A nanobody against a secreted serine-rich protein from Streptomyces

The starting design was a 122-residue nanobody that sat against a secreted serine-rich Streptomyces protein, mainly through CDR2 and nearby framework residues. All structures and binding effects described here were computed, and none was measured.

Target sequence, possibly one domain of the protein: MLRKAYVLGTAALVAALLTGCTSGSSGDRTDHANPAGADTTAPAAQPGKYRTLPEACGAVPRGTLEALLPGLAQITDPNQRERAYAGRATLTYDTDRRTGCRWKVESAHATDHLHVDFERVVSYDNTVSDDSQAESVFAAKQAAANLPEPTSIQSSGANSGSSSSPSSSASVPTDVATADLRPRALSDLGDEAFLDDSLTTSGSTSQQRTVTVAFRTSNVIVTIEYTEQPTRVGVVPDSEEMQDRARKLADQLADSLSD

Starting nanobody: QVQLVESGGGVVQAGGSLRLSCAASGSTSNIKVMAWYRQAPGNVRRLVAAIEVYTGYPNYEDSVRGRFTISRDNAENTVSLQMNSLKPEDTAIYYCNVGPSDFFDEGDYRSWGQGTQVTVSS

This is the structural model for those sequences.
């Protein structure tokens, strides 16, 4: 009741604002005539679709865990194996608003980490829907990511996104393989999505790659962080392979939420 | 490690206001969430408000919505809780905490500070 009431009020106020400009122009703007029917029929859009979050450690199918964390298959002790598959629920300030799970697996070749996070966004402004608030939160996360400038209509879209064939070698990306795997927006995943991929070099140790996939569906934001640190110096985690694994998990989670 | 120091508590009449402050120091670069909790005598520690560091998005427990405002300063090392229209049921020790910067056992939490007492008399 209380949460629903404030969200419903928010949508009604937005509808009223939209009619303000036109009511001043029409000769039929009979000073008193609100297009009342339209104002009162938009409350369904105010609450977000989701009112709860899934339990994060159970949200990832075991086969998918094994694909992202190949060291799981190498664990022979039954208790250690069970704990590794179970993961660790992240501590949260409110399980109705944020849930997450972390997995860490060490193998002879690498240490792999997976973190899955679900955030259910709620608006505290009667004029802003939960979905609109989630769009704002997601936009801030996307702005923080190291994405290339979007191919806006004013830049590369008109000239065939960077002269795709002949000039893709030097002008847009310094390295074609690297450019193909750079941080970017993703299509066909939730309502909006992005992928970030970064390689961290520290001291004389091996290089660590972190792939992040984030997407929003209605008022839920899902973030996947997938990290690999090889045990041997000079080994670089494969960008394409890690991205493919993280995107497959993201697709599965998006399908699960749509259910 | 992160060190947390809470301040600003005290005794106030019902309907009054207080502003709590929490200064974070040490290894603060990976803090993703800053939060205020409270613990009344004989009860578990419960969330009051949280703010996402990067987005600035706040979350509130229902009983304080509209009365309390969480905010973070520009230096990103201090979180505040403005508490208005205080009620006797707001009486508790208030603690700040930060979200984990790592997803392993010992890294799941930052330290808790000693807390700051808020007492609301009727």
């Amino acid at each position: 009741m209380l949460r629903k009431a404030y969200v419903l009020g928010t949508a009604a106020l937005v509808a009223a604002l939209l009619t303000g400009c036109t009511s001043g122009s029409s000769g039929d703007r009979t000073d008193h005539a609100n297009p009342a029917g339209a104002d009162t029929t938009a409350p369904a859009a105010q609450p977000g679709k989701y009112r709860t979050l899934p339990e994060a450690c159970g949200a990832v199918p075991r086969g998918t865990l094994e694909a992202l964390l190949p060291g799981l298959a190498q664990i022979t002790d039954p208790n250690q194996r069970e704990r590794a598959y179970a993961g660790r629920a992240t501590l949260t300030y409110d399980t109705d608003r944020r849930t997450g799970c972390r997995w860490k697996v060490e193998s002879a070749h690498a240490t792999d980490h997976l973190h899955v996070d679900f955030e259910r966004v709620v608006s505290y402004d009667n004029t802003v829907s939960d979905d609109s608030q989630a769009e704002s939160v997601f936009a801030a996360k996307q702005a923080a990511a190291n994405l290339p400038e979007p191919t806006s209509i004013q830049s590369s879209g008109a000239n065939s996104g960077s002269s795709s064939s002949p000039s893709s070698s030097a002008s847009v990306p310094t390295d074609v393989a690297t450019a193909d795997l750079r941080p970017r927006a993703l299509s066909d995943l939730g309502d909006e999505a992005f992928l970030d991929d970064s390689l961290t070099t520290s001291g004389s140790t091996s290089q660590q790659r972190t792939v992040t996939v984030a997407f929003r569906t209605s008022n839920v934001i899902v973030t996947i962080e997938y990290t690999e640190q090889p045990t041997r110096v000079g080994v670089v985690p494969d960008s394409e392979e890690m991205q493919d694994r993280a995107r497959k998990l993201a697709d599965q989670l998006a399908d699960s939420l749509s259910d | 490690q992160v060190q947390l120091v809470e301040s600003g508590g005290g005794v106030v009449q019902a309907g009054g206001s207080l502003r709590l402050s929490c200064a974070a120091s040490g290894s603060t670069s990976n803090i993703k969430v800053m939060a205020w909790y409270r613990q009344a005598p004989g009860n578990v520690r419960r969330l009051v408000a949280a703010i996402e560091v990067y987005t600035g998005y706040p979350n509130y427990e229902d009983s304080v919505r509209g009365r309390f405002t969480i905010s973070r300063d520009n230096a990103e090392n201090t979180v505040s809780l403005q508490m208005n229209s205080l009620k006797p049921e707001d009486t508790a020790i208030y603690y700040c905490n930060v979200g984990p910067s790592d997803f392993f056992d010992e890294g799941d939490y930052r330290s808790w500070g000693q807390g700051t007492q808020v007492t609301v008399s009727s």

Numbering is sequential along each chain, without an antibody scheme. Binder V33, L47, A50 and N59 surrounded target Y93, while binder Y60 and R65 lay against target Y124. In CDR2, E52 formed salt bridges with target R98 and K141, and Y57 rested on target V121, Q133 and V137. CDR3 reached target R88, L91 and H115. Each candidate carried substitutions in the binder and was compared with the reference, the best design up to that point.

Y57F with Y109E was predicted to be strongly deleterious, and gave no reliable pose. In the reference, Y57 hydrogen-bonded to the backbone of target V122, and Y109 in CDR3 lay against target L91. Phenylalanine lacks the hydroxyl for that bond and glutamate is a poor partner for leucine, so either could have been responsible.

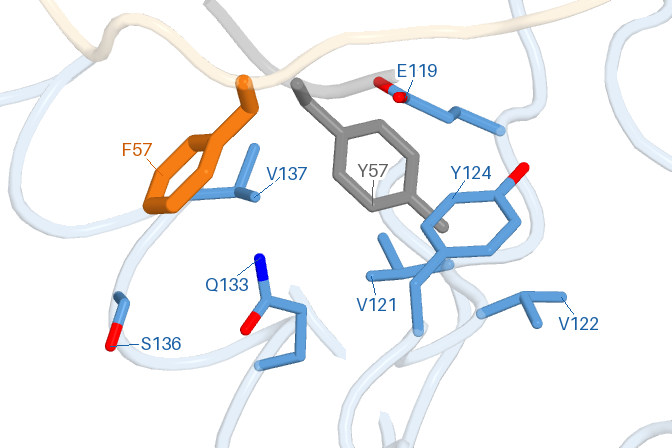
Y57F near target V121, V122, Q133 and V137, with the old side chain gray, the new one orange and target residues blue. In every panel, a dashed line is a polar contact in that particular model; the text follows the consensus of the predictions, so the two can differ.

Y54E with G107D increased predicted affinity and became the reference. In CDR2, Y54 had only grazed target A140, whereas E54 formed a salt bridge with target K141 and touched A144. Binder T55 also gained contact with K141, while Y109 left target L91. Position 107 in CDR3 had no lasting contact either way, which made the new charge pair the likelier explanation.

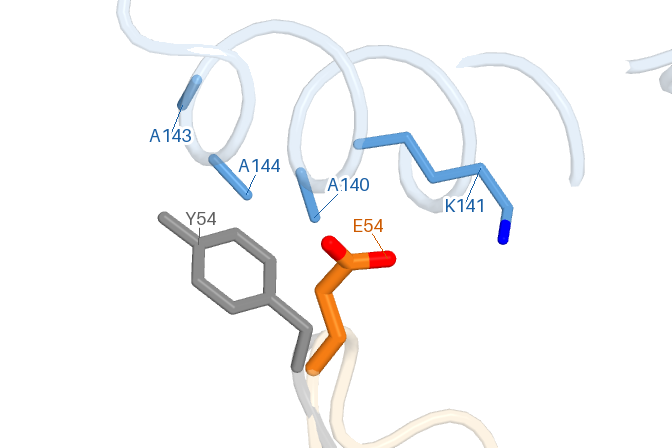
Y54E beside target A140, K141 and A144.

E52V made the nanobody much less likely to bind, by the model, and no dependable pose emerged. E52 had sat close to the like-charged target E119, but it had also paired with target R98. That salt bridge probably mattered more than any repulsion valine removed.

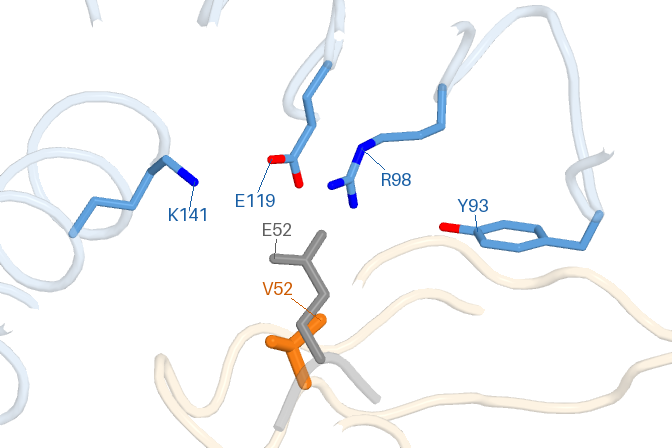
E52V among target Y93, R98, E119 and K141.

F104W with D105E, both in CDR3, was predicted to be neutral and was not kept. Neither position had held a steady contact in the reference. The larger tryptophan reached target R102 without evident benefit, and E105 found no partner.

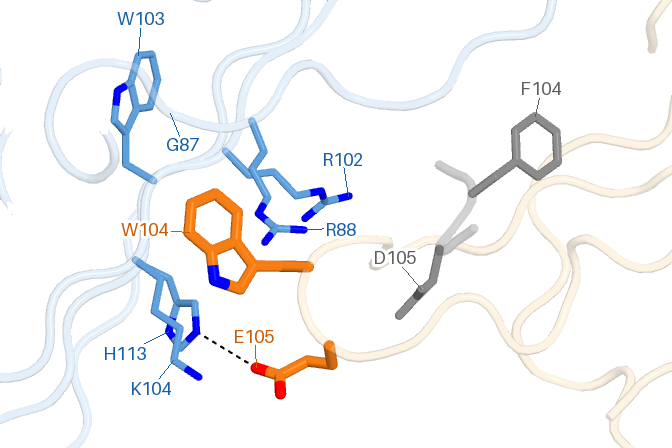
F104W and D105E near target R88, R102 and K104, with the old binder laid onto the new pose.

Y57A with F103S was predicted to be very harmful, leaving the pose uncertain. Alanine could supply neither the ring that covered target V121, Q133 and V137 nor the hydrogen bond to V122. F103 in CDR3 had only brushed target H115, so position 57 was the more obvious suspect.

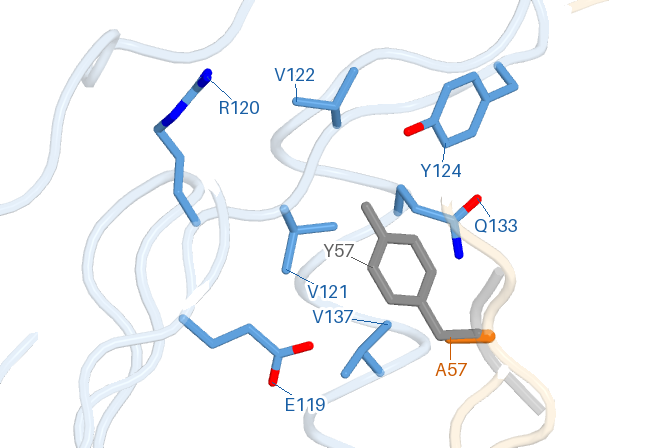
Y57A near target V121, V122, Q133 and V137, with the variant laid onto the earlier pose.

Y57F with F103L sharply decreased predicted affinity, again without a reliable pose. Keeping a ring at 57 and a hydrophobic residue at 103 was not enough. The result fitted a need for the hydrogen bond to target V122, although Y57F was never tested alone.

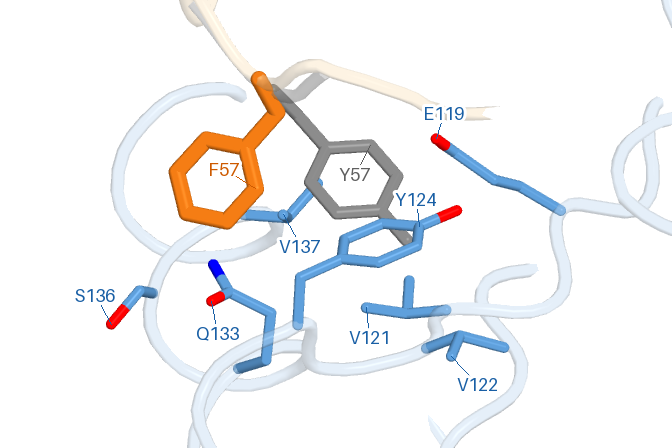
Y57F near target V121, V122 and V137, with the variant laid onto the earlier pose.

The candidate with T55S and F103N was predicted to bind far more weakly. T55 in CDR2 had nestled against target V137, A140 and K141, but serine, a methyl group smaller, only skimmed the first two. Neighboring E54 lost its contacts with target K141 and A144, and N103 had no stable partner. Looser packing against this helix could explain the drop, though F103N may have contributed.

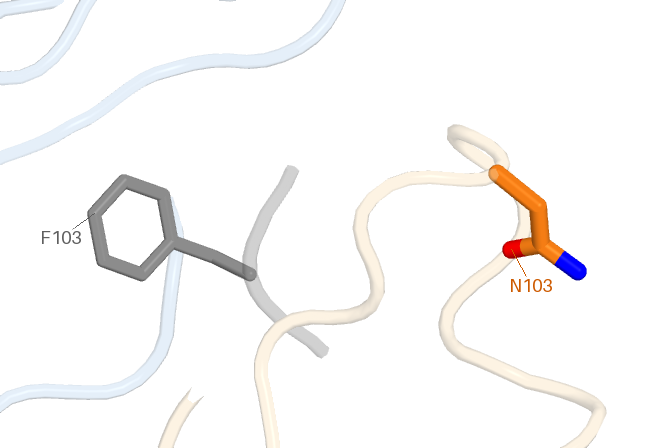
F103N, with the old binder laid onto the new pose and no target residue close enough to draw.

P58V with F104L was predicted to be highly deleterious, and the model could not place the binder with confidence. P58 in CDR2 had made only glancing contact with target Y124, and F104 had no regular partner. The contacts did not explain the result.

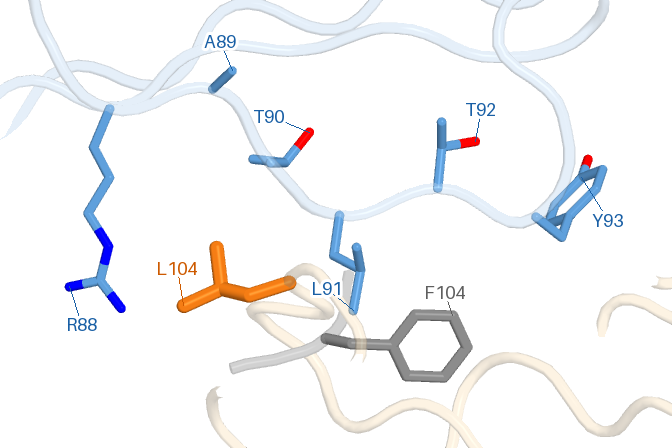
F104L near target R88, T90 and L91, with the variant laid onto the earlier pose.

G99I greatly increased predicted affinity and was carried forward. The CDR3 glycine had made no lasting contact, whereas isoleucine lay against target L91, T92 and Y93, probably filling space beside that hydrophobic stretch of loop. The pose shifted, binder F103 gained a backbone-to-backbone hydrogen bond with target L91, and E52 gained a hydrogen bond to target Y93. The gain came despite binder K32 approaching the like-charged target R98, and despite E54 and T55 losing some packing against the target helix.

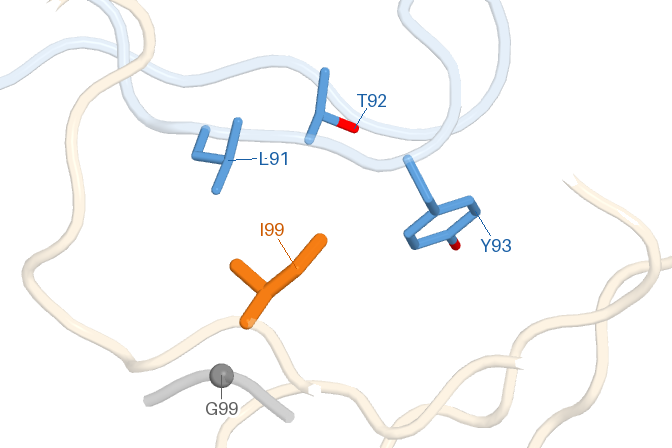
G99I beside target L91, T92 and Y93.

P58S with I99L was predicted to be harmless but no better, so the reference stayed. Leucine covered target L91, T92 and Y93 as isoleucine had, suggesting that hydrophobic bulk mattered more than exact shape. Serine, like proline, only grazed target Y124. A salt bridge from binder D102 to target R102 disappeared at no apparent net cost.

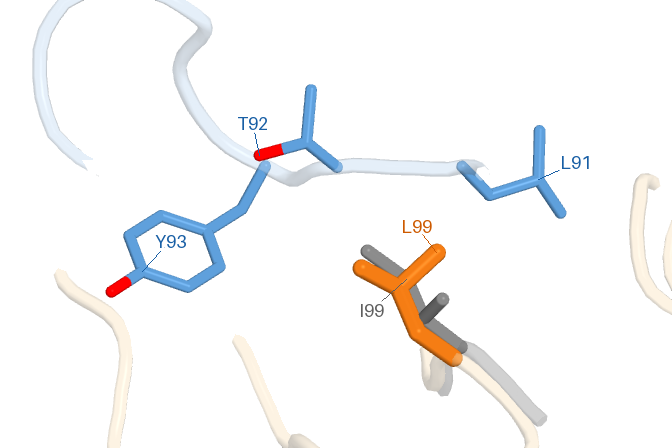
I99L beside target L91, T92 and Y93.

With Y57W and F104H, the nanobody was far less likely to bind, by the model. Tryptophan touched target Q133, S136 and V137 but lost V121 and the hydrogen bond to V122, perhaps because it was too bulky. Histidine gave up the contacts that F104 by then made with target R88, T90 and R102. The pose moved, and new contacts elsewhere did not make up for losses that included binder F103's backbone bond to target L91.

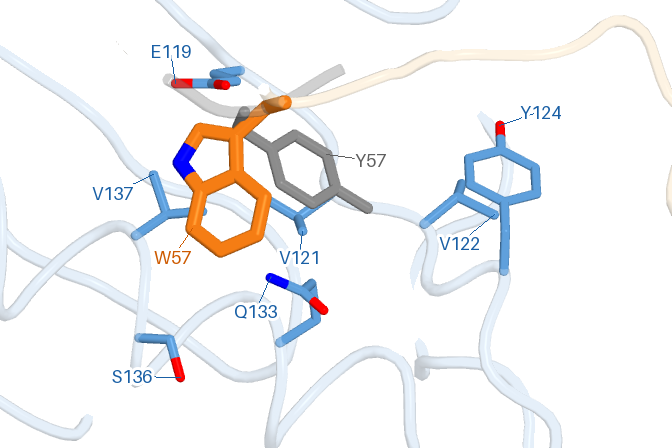
Y57W near target V121, V122, Q133, S136 and V137.

D105Y left predicted affinity about the same and was not adopted. D105 had touched target A89 and hydrogen-bonded to it through the backbone. Tyrosine lost that bond but spread across target A89, T90 and L91, apparently an even trade. Binder R65 also lost its bond to the backbone of target S123.

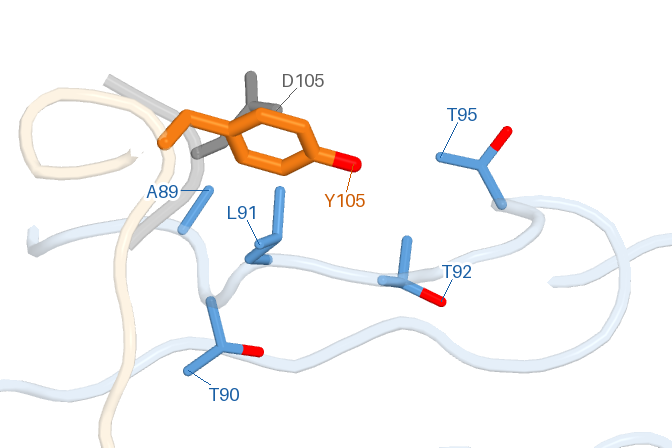
D105Y beside target A89, T90 and L91.

F104M with D107R was predicted to be harmful. Methionine retained target R102 but let go of R88 and T90. D107 had formed a salt bridge with target R88, which an arginine would tend to repel, and R107 found no partner. As the pose shifted, binder E106 also lost its salt bridge to R88, and CDR3 lost its backbone bonds to target A89 and L91.

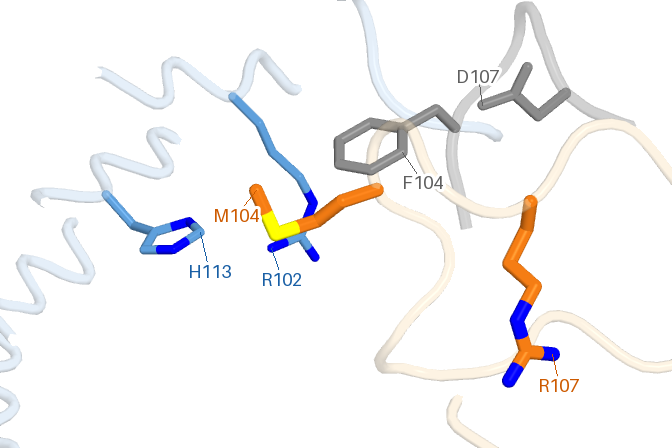
F104M and D107R with target R102 and H113, the old binder laid onto the new pose.

D108Y lowered predicted affinity. D108 in CDR3 had rested against target L91, but tyrosine made no steady contact. The pose changed, binder F104 left target T90, and the backbone bonds from F103 and D105 to the target were lost. The small aspartate may have helped hold CDR3 in shape.

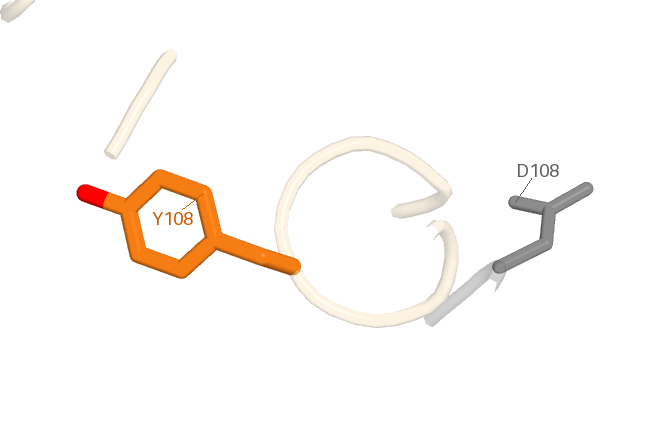
D108Y, with the old binder laid onto the new pose and no target residue close enough to draw.

Y57H with I99V was predicted to be beneficial and became the reference. Histidine preserved the packing against target V121, Q133 and V137 and the bond to V122, and added a hydrogen bond to Q133. Valine held target L91 and Y93 but not T92. In the shifted pose, binder N59 gained a hydrogen bond to target Y124, while CDR3 lost its backbone bonds to A89 and L91. The compact, polar ring was the likelier source of the gain, though it was not tested separately.

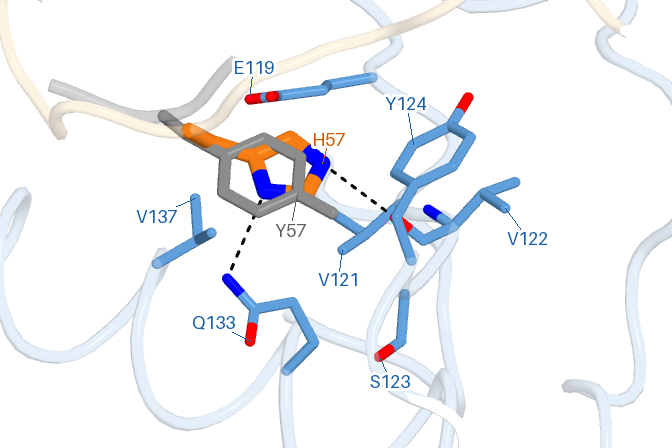
Y57H among target V121, V122, Q133 and V137.

Predicted affinity fell steeply with N59Q and V99T. In CDR2, the longer glutamine kept hydrogen bonds to target R97 and Y124 but lost the one to Y93, as did binder E52. Threonine, valine's size but polar, left target Y93 and only brushed L91. Binder F104 also left target R102. Both substitutions probably loosened the hold on Y93.

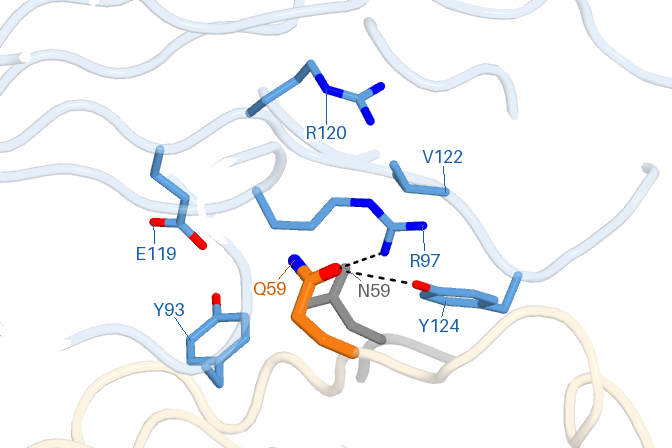
N59Q near target Y93, R97 and Y124.

The candidate with V99I and D105E was predicted to bind more tightly and became the reference. Isoleucine regained target T92, and binder F103 recovered its backbone bond to target L91. D105 had been without a steady partner, but E105 lay against target A89 and L91, bonded backbone to backbone with A89, and hydrogen-bonded to the backbone of T92. D105E had been part of a neutral pair earlier, so any benefit from it may have depended on the surrounding loop.

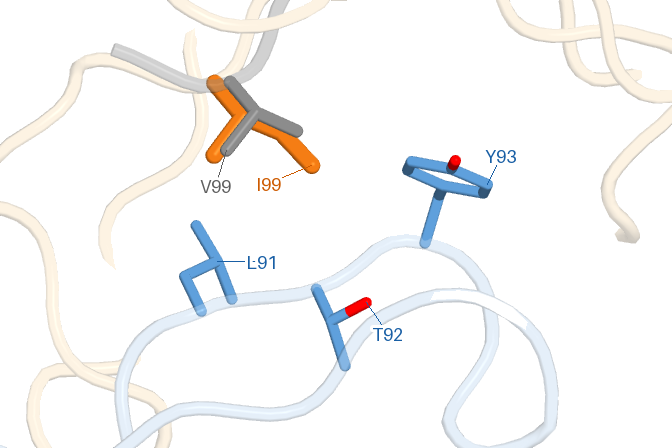
V99I beside target L91, T92 and Y93.

This design was the best overall. It differed from the start by Y54E, Y57H, G99I, D105E and G107D, had a confidently modelled interface, and was predicted to bind far more tightly.

Final nanobody: QVQLVESGGGVVQAGGSLRLSCAASGSTSNIKVMAWYRQAPGNVRRLVAAIEVETGHPNYEDSVRGRFTISRDNAENTVSLQMNSLKPEDTAIYYCNVIPSDFFEEDDYRSWGQGTQVTVSS

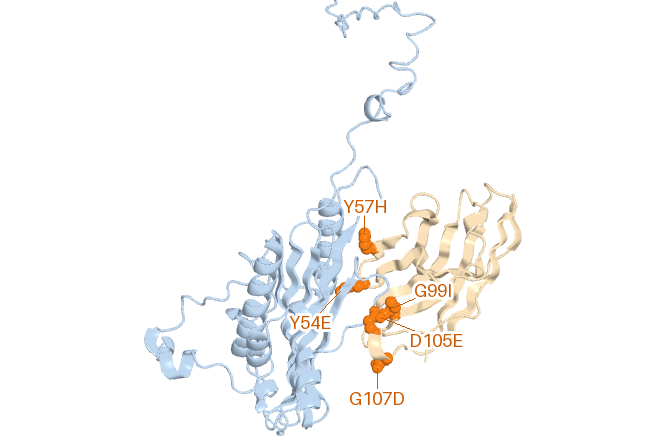
The final complex, with the target pale blue, the binder pale orange and side chains that differ from the start shown as orange spheres.

The predictions favored a binder that enclosed target Y93, with an aliphatic side chain such as isoleucine or leucine at 99 and hydrogen bonds from E52 and N59. At 57 they favored a ring able to bond to the backbone of target V122, histidine or tyrosine, with T55 against the nearby helix and Y60 and R65 against target Y124. Acidic residues suited the basic rim, with binder E52 facing target R98, E54 facing K141, and E106 and D107 facing R88. The favored CDR3 ran along the backbone of target A89 to T92, with F104 against R88, T90 and R102, and position 105 tolerated several side chains. The clearest things to avoid were valine at 52, glycine at 99 and tyrosine at 108. On evidence from paired substitutions only, the predictions also disfavored alanine, phenylalanine or tryptophan at 57, serine at 55, threonine at 99 and a positive charge at 107.